Side-chain substitutions in an antibody Fv designed against an HPt domain

The starting design is an antibody Fv modelled against the helices and neighboring loops of an HPt domain-containing protein from Paracoccaceae. All structures and binding effects here are computed, not measured.

Target: MGNPREAPVIDRERLQELRHEIGEEDFAEVVTMFLDEMRASLQDLRNTPAMAGQDALHGLRGSALNLGFTDFADACTKAEHRAAAGQPVDVVYLDWLFSESVSSVRTDLPATVA

Starting design: VH: QVQLQESGPGLVKPSETLSLTCTVSGGSVSGRGYYWGWIRQPPGKGLEWIGSINYSGLTSYNPSLKSRVTISVDTSKNQFSLKMNSMTAADTAVYYCARIENRPVEKDGQPTLEIRAYWGQGTLVTVSS VL: QSALTQPPSVSGAPGQRVAISCTGSSANNINGYLIHWYQQLPRTAPKLLIYGNSKRASGVPDRFSGSQSGTSASLVITGLQPEDEADYFCQSFEFITLDAVFGTGTKVTVL

Predicted starting complex, target first:
Amino acid sequence: MGNPREAPVIDRERLQELRHEIGEEDFAEVVTMFLDEMRASLQDLRNTPAMAGQDALHGLRGSALNLGFTDFADACTKAEHRAAAGQPVDVVYLDWLFSESVSSVRTDLPATVA
Amino acid sequence: QVQLQESGPGLVKPSETLSLTCTVSGGSVSGRGYYWGWIRQPPGKGLEWIGSINYSGLTSYNPSLKSRVTISVDTSKNQFSLKMNSMTAADTAVYYCARIENRPVEKDGQPTLEIRAYWGQGTLVTVSS
Amino acid sequence: QSALTQPPSVSGAPGQRVAISCTGSSANNINGYLIHWYQQLPRTAPKLLIYGNSKRASGVPDRFSGSQSGTSASLVITGLQPEDEADYFCQSFEFITLDAVFGTGTKVTVL
């Protein structure tokens, strides 16, 4: 286990690519939409029986990759494998890593994005 | 070892704004992985979370208080602060500041999260005319 | 914001066992979340007693134990002592934000 205070890995090139694809005018709104979708999926994961969470984790991984949240996406993949092996998903860890990923890119996002 | 000390007025008039400061020693308010929180407890009653600010400036507030609360950090003084507008008698309480440390740890070969809070001593704020 | 539900009071004679429950609501489901327990003596700040469901904080006697199962957590005090008379609070976390959510508190009385 590495240093627990190290920043999560973010693909910042992907985030800039998204910015160019969407345009400056719409970037804040689209990022907010992805973040809100991820928050909703994290909420749903908590309400899903432990072994049935694979669909929510798959969707989370997809949204994470669109924003360049590489470490979060990897955690979702590992959680999918644990679920397939009959093991519980650690929702607290995923919630934390999401918050750390958002905090890591906060200065790269428009001030209007929460 | 980190130490947290609340400071501010012990008496606030109704409708005025409470301003409290928490001074951090033995650590930095900018330290990665730390969240800086405020909790209150009316006399003889339970604990209520007010909100927090993390090392990156991201805030999170109790929805029932959000319209009246601002939490901020002053890195040059190694402090974080609470402002609460429109105080009433119901806001009389002991106010605590806290450092919340979120640490990924390994348990049984799997990453998990350990969360701990370190509390200040608390300061009584009375709202009275 | 919803609080976690605790009984308002429990009591026992010295040497007895008491248990304090901590239950989430539909808005504050504690399944899969870590539970902390605090002891608060009169006119003092809360002191961490149990963290991570079952780990004792430094200096906490073996007679204090915690567990979590499903949507409920429990603090158990065996061999009840007069100095255990205090208020006890559980704490969990809001989904996603990890904001603290406190229990309603339980007064333990030693008879």

H: and L: mark the binder's heavy and light chains, each numbered sequentially; unprefixed residues are the target's. CDR-H1 and CDR-H2 meet Arg5, Glu100 and Ser103, CDR-H3 covers Tyr93 and Trp96, and the light chain reaches Arg39, Arg46 and Asp95. Each trial modifies the running best, and only improvements are carried forward.

Trial 1. What follows from phenylalanine in place of H:Tyr34 and tyrosine in place of H:Leu58?

Result: The pair is predicted to be tolerated, without gain. Lacking a hydroxyl, H:Phe34 loses the hydrogen bond to Arg5. H:Tyr58 rests against Arg106, but two other CDR-H2 contacts disappear, so gains and losses may cancel.

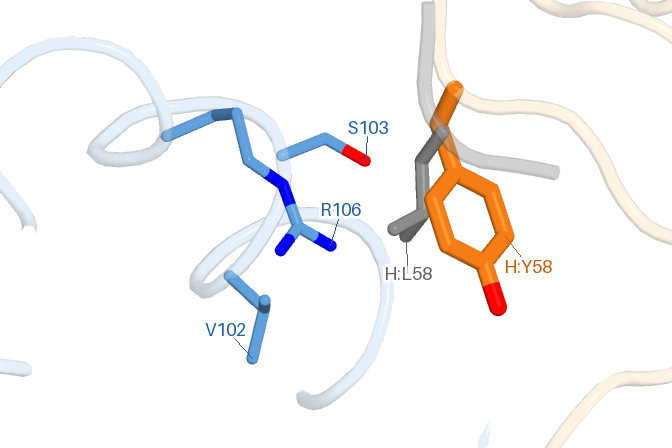
Tyrosine (orange) in place of H:Leu58 (gray), with target residues Val102, Ser103 and Arg106 (blue). These views use one predicted model apiece and draw its polar contacts as dashes; a bond that most other predictions lack is treated as absent in the text.

Trial 2. How does the design fare with alanine in place of H:Pro104 and leucine in place of L:Tyr33?

Result: This is predicted to weaken binding greatly. The CDR-H3 proline lies against Pro4, Tyr93 and Trp96, and the CDR-L1 tyrosine hydrogen-bonds to Arg46 and Asp95, which a leucine side chain cannot do. The variant has no reliable placement, and either substitution could be responsible.

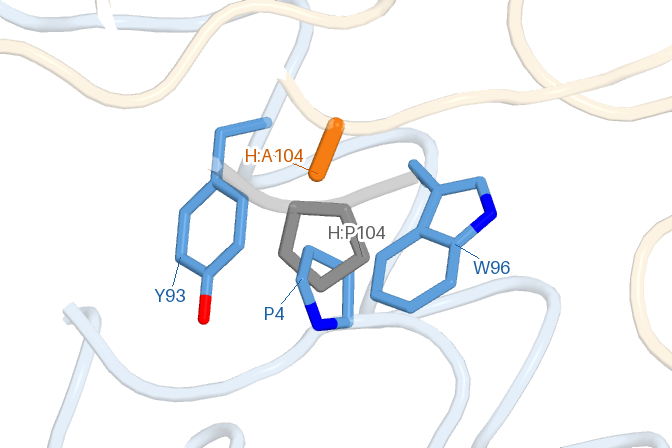
Alanine in place of H:Pro104, with Pro4, Tyr93 and Trp96.

Trial 3. What about aspartate in place of H:Arg32 and phenylalanine in place of H:Leu58?

Result: The pair is computed to be unfavorable. H:Leu58 only grazes the target, whereas H:Arg32 in CDR-H1 forms a salt bridge with Glu100. Aspartate might repel that glutamate, though the new pose is too uncertain to tell.

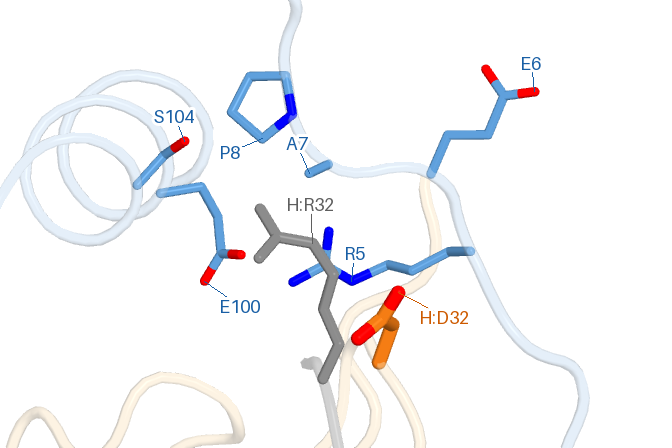
Aspartate in place of H:Arg32, with Arg5, Glu6, Glu100 and Ser104.

Trial 4. What happens with glycine in place of H:Ser56 and isoleucine in place of L:Tyr33?

Result: They are predicted to be severely damaging. No dependable pose emerges. Losing the serine side chain beside Ser103, or the tyrosine's hydrogen bonds to Arg46 and Asp95, may contribute.

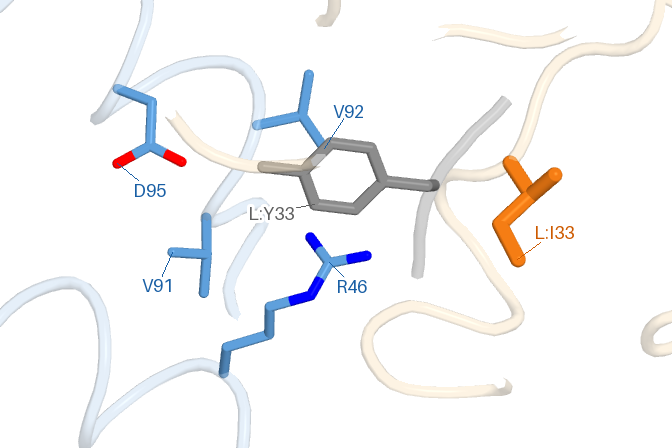
Isoleucine in place of L:Tyr33, with Arg46, Val92 and Asp95.

Trial 5. What is the effect of aspartate in place of L:Asn53 and leucine in place of both L:Glu94 and L:Ile96?

Result: Together they are predicted to strengthen binding greatly, and all three enter the running best. In CDR-L2, L:Asp53 forms a salt bridge with Arg46 where asparagine has no lasting contact. In CDR-L3, L:Leu96 keeps Arg39 and Phe98, trading Leu42 and two backbone hydrogen bonds for packing against Ser99 and Val102. Neither residue at L:94 engages steadily.

The binder shifts, pairing L:Lys55 with Asp90 and setting L:Phe95 against Val92, Asp95 and Trp96, while some heavy-chain contacts with Glu100 and Ser103 lapse. The new charge pairs plausibly help, but no substitution is isolated.

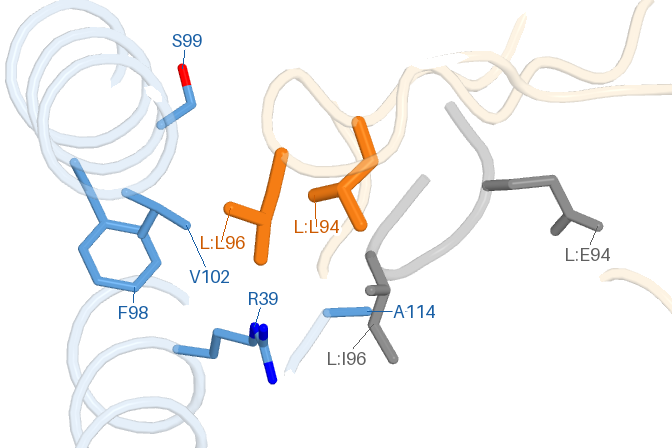
Leucine in place of L:Ile96 and L:Glu94, with Arg39, Phe98, Ser99 and Val102, the old binder overlaid on the new pose.

Trial 6. What comes of threonine in place of H:Leu58, asparagine in place of H:Pro104 and leucine in place of L:Tyr33?

Result: The set is computed to be highly unfavorable. In the running best, the proline touches Trp96, the tyrosine has a backbone hydrogen bond to Arg46, and H:Leu58 brushes Arg106. Polar asparagine may suit the tryptophan ring poorly, but without a trustworthy pose the cause stays open.

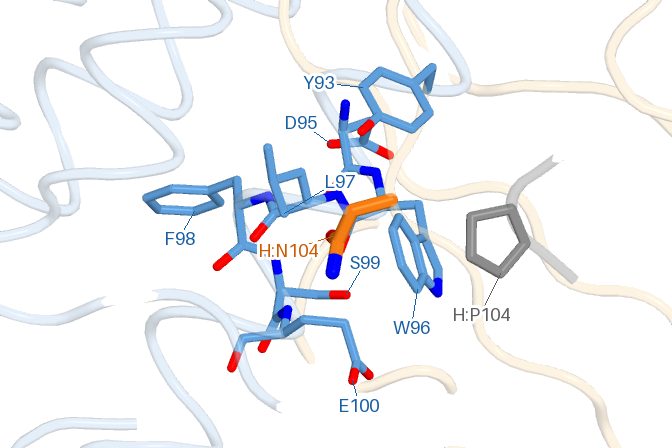
Asparagine in place of H:Pro104, overlaid on the earlier pose, with Tyr93, Trp96 and Glu100.

Trial 7. How do tyrosine in place of H:Arg32 and isoleucine in place of L:Phe95 perform?

Result: They are predicted to weaken binding sharply. Tyrosine hydrogen-bonds to Glu100 but cannot keep the salt bridge. Isoleucine retains Trp96 and adds Ser99, yet loses Val92 and Asp95. The missing charge, the missing ring or both may matter.

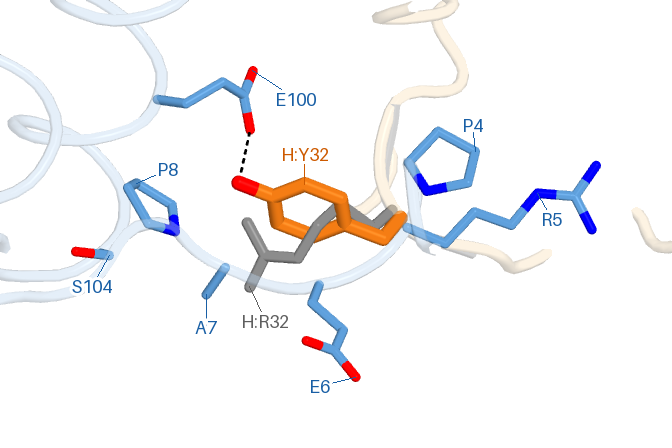
Tyrosine in place of H:Arg32, with Arg5, Glu6, Ala7 and Glu100.

Trial 8. What about tryptophan in place of H:Tyr34 and glycine in place of L:Tyr33?

Result: This is predicted to be damaging. Neither residue at H:34 holds a contact, and L:Gly33 loses the bond to Arg46, merely skimming Asp90. The binder moves and the L:Lys55 salt bridge breaks, suggesting that L:Tyr33 helps position the light chain.

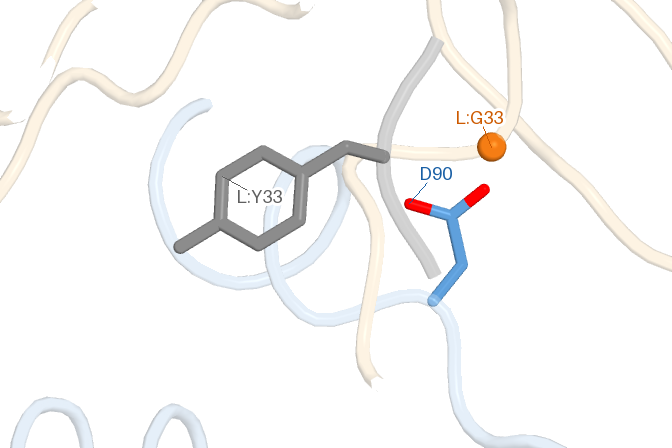
Glycine in place of L:Tyr33, with Asp90, the old binder overlaid on the new pose.

Trial 9. What follows from histidine in place of L:Gly32 and glutamate in place of L:Leu96?

Result: The combination is computed to be unfavorable. Histidine meets Pro88 instead of bonding to Arg46, glutamate leaves the leucine's patch, and the shifted pose separates L:Lys55 from Asp90. A carboxylate probably fits poorly beside nonpolar Phe98 and Val102.

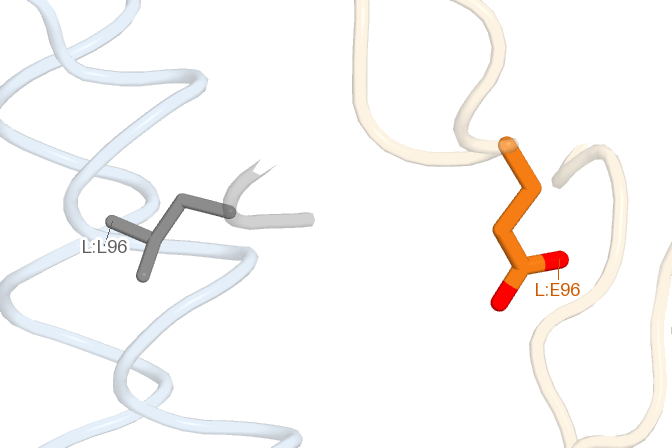
Glutamate in place of L:Leu96, the old binder overlaid on the new pose, with no target residue drawn.

Trial 10. What happens with lysine in place of H:Tyr34 and alanine in place of H:Pro104?

Result: The pair is predicted to leave binding about the same and is not kept. H:34 still lacks a stable partner, while alanine keeps Trp96 and adds Tyr93. This points toward the L:Tyr33 substitution as the problem in trial 2, although the background differs.

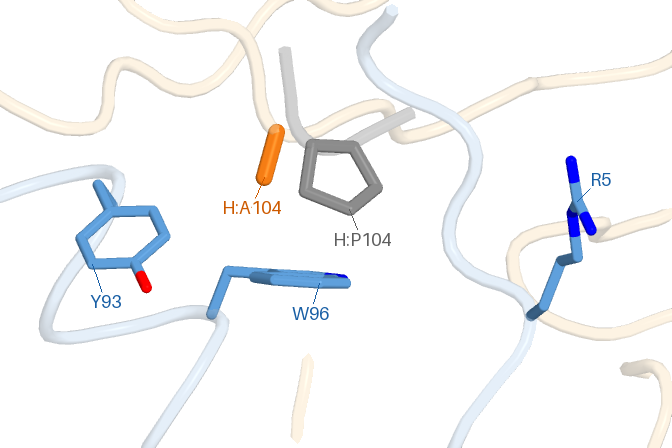
Alanine in place of H:Pro104, with Arg5, Tyr93 and Trp96.

Trial 11. What is the effect of lysine in place of H:Tyr55, glutamate in place of H:Leu58 and tyrosine in place of H:Leu113?

Result: The three are predicted to be very damaging. H:Tyr55 hydrogen-bonds to Glu100 and Ser103, and H:Leu113 sits against Trp96. Broken bonds or crowding by a larger ring are possible causes, but the variant cannot be placed reliably.

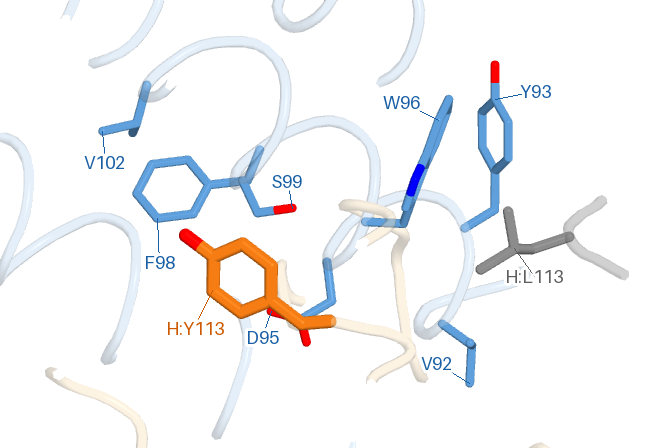
Tyrosine in place of H:Leu113, overlaid on the earlier pose, with Val92, Tyr93 and Trp96.

Trial 12. How do isoleucine in place of H:Leu58 and methionine in place of L:Phe95 fare?

Result: They are computed to be strongly unfavorable. Isoleucine makes firmer contact, with Ser103 and Arg106, but methionine abandons Val92, Asp95 and Trp96 for Arg46. As in trial 7, a flat aromatic ring seems to suit that surface better.

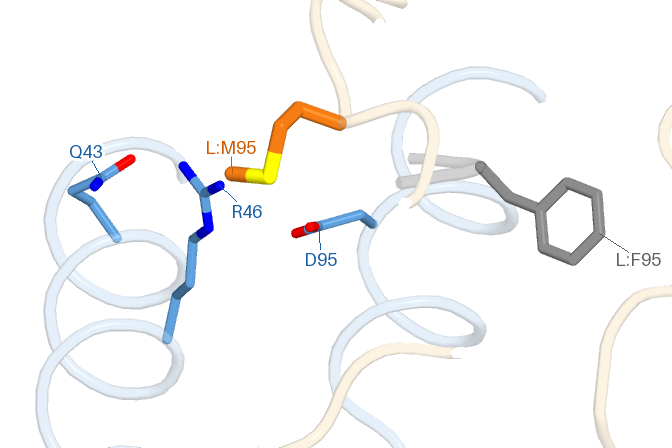
Methionine in place of L:Phe95, with Gln43, Arg46 and Asp95, the old binder overlaid on the new pose.

Trial 13. What comes of isoleucine in place of H:Tyr34, glutamine in place of H:Pro111 and aspartate in place of L:Leu34?

Result: This is predicted to weaken binding greatly. Isoleucine scarcely reaches Arg5, and glutamine keeps the proline's contact with Tyr93. Aspartate loses the leucine's packing against Arg46 without forming a salt bridge. That loss may underlie the accompanying shift, which parts L:Lys55 from Asp90 and L:Phe95 from Trp96.

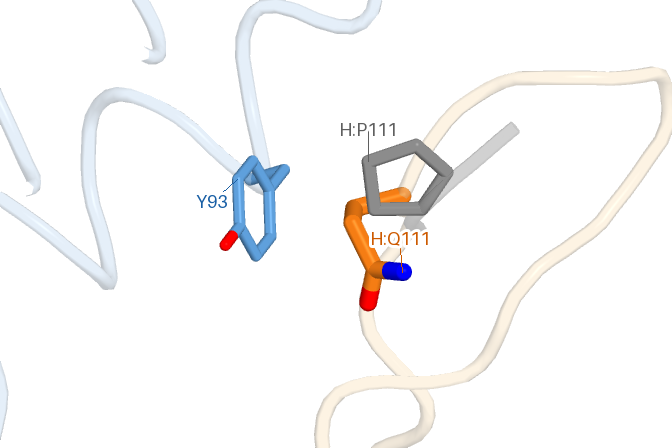
Glutamine in place of H:Pro111, with Tyr93.

Trial 14. What about aspartate in place of H:Pro111 and asparagine in place of L:Gly32?

Result: The pair is predicted to be advantageous and joins the running best. Aspartate lies against Tyr93, as proline does. Asparagine only brushes Gln43 and Arg46, and the backbone hydrogen bond to Arg46 passes from the glycine to L:Asn31. These contacts do not clearly explain the gain.

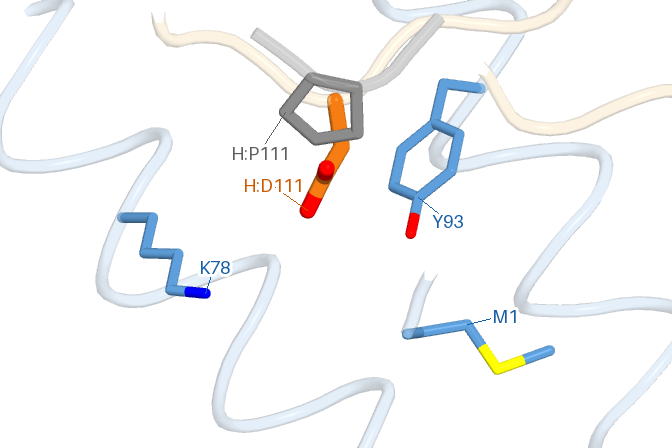
Aspartate in place of H:Pro111, with Met1, Lys78 and Tyr93.

Trial 15. What happens with glutamine in place of H:Asp108, alanine in place of L:Asp53 and arginine in place of L:Phe95?

Result: The set is computed to be highly unfavorable. Glutamine drops a faint contact with Arg82, alanine removes the salt bridge to Arg46, and arginine gives up the packing on Val92 and Trp96 as the binder shifts. The light-chain losses seem the likelier causes.

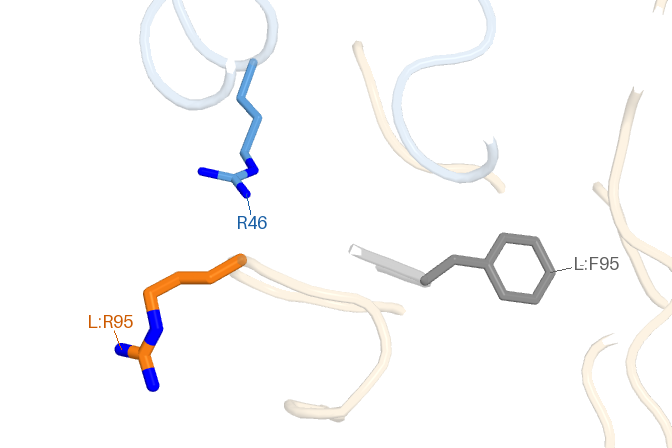
Arginine in place of L:Phe95, with Arg46, the old binder overlaid on the new pose.

The overall best comes from trial 14 and is predicted to bind far more strongly than the start. It carries L:Asp53, L:Leu94 and L:Leu96 from trial 5, plus H:Asp111 and L:Asn32.

Final design: VH: QVQLQESGPGLVKPSETLSLTCTVSGGSVSGRGYYWGWIRQPPGKGLEWIGSINYSGLTSYNPSLKSRVTISVDTSKNQFSLKMNSMTAADTAVYYCARIENRPVEKDGQDTLEIRAYWGQGTLVTVSS VL: QSALTQPPSVSGAPGQRVAISCTGSSANNINNYLIHWYQQLPRTAPKLLIYGDSKRASGVPDRFSGSQSGTSASLVITGLQPEDEADYFCQSFLFLTLDAVFGTGTKVTVL

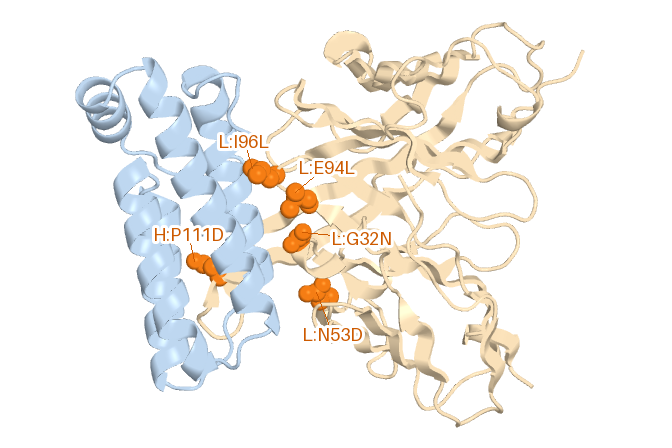
The final complex, with the target pale blue, the binder pale orange and side chains that differ from the start as orange spheres.

For this target, the predictions favor nonpolar packing flanked by complementary charges. An aromatic ring at L:95, leucine at H:113 and a compact proline or alanine at H:104 cover the surface around Trp96, while leucine at L:96 reaches Val102. Around them, H:Arg32 pairs with Glu100, L:Asp53 with Arg46 and L:Lys55 with Asp90. H:Tyr55 supplies hydrogen bonds, and L:Tyr33 and L:Leu34 help hold Arg46; H:34 appears more permissive.

Because every substitution comes with others, lessons about single positions remain inferences. The predictions argue against removing the salt bridges, replacing the rings at L:33 and L:95 with nonaromatic residues, or putting acidic side chains at the packing positions L:34 and L:96.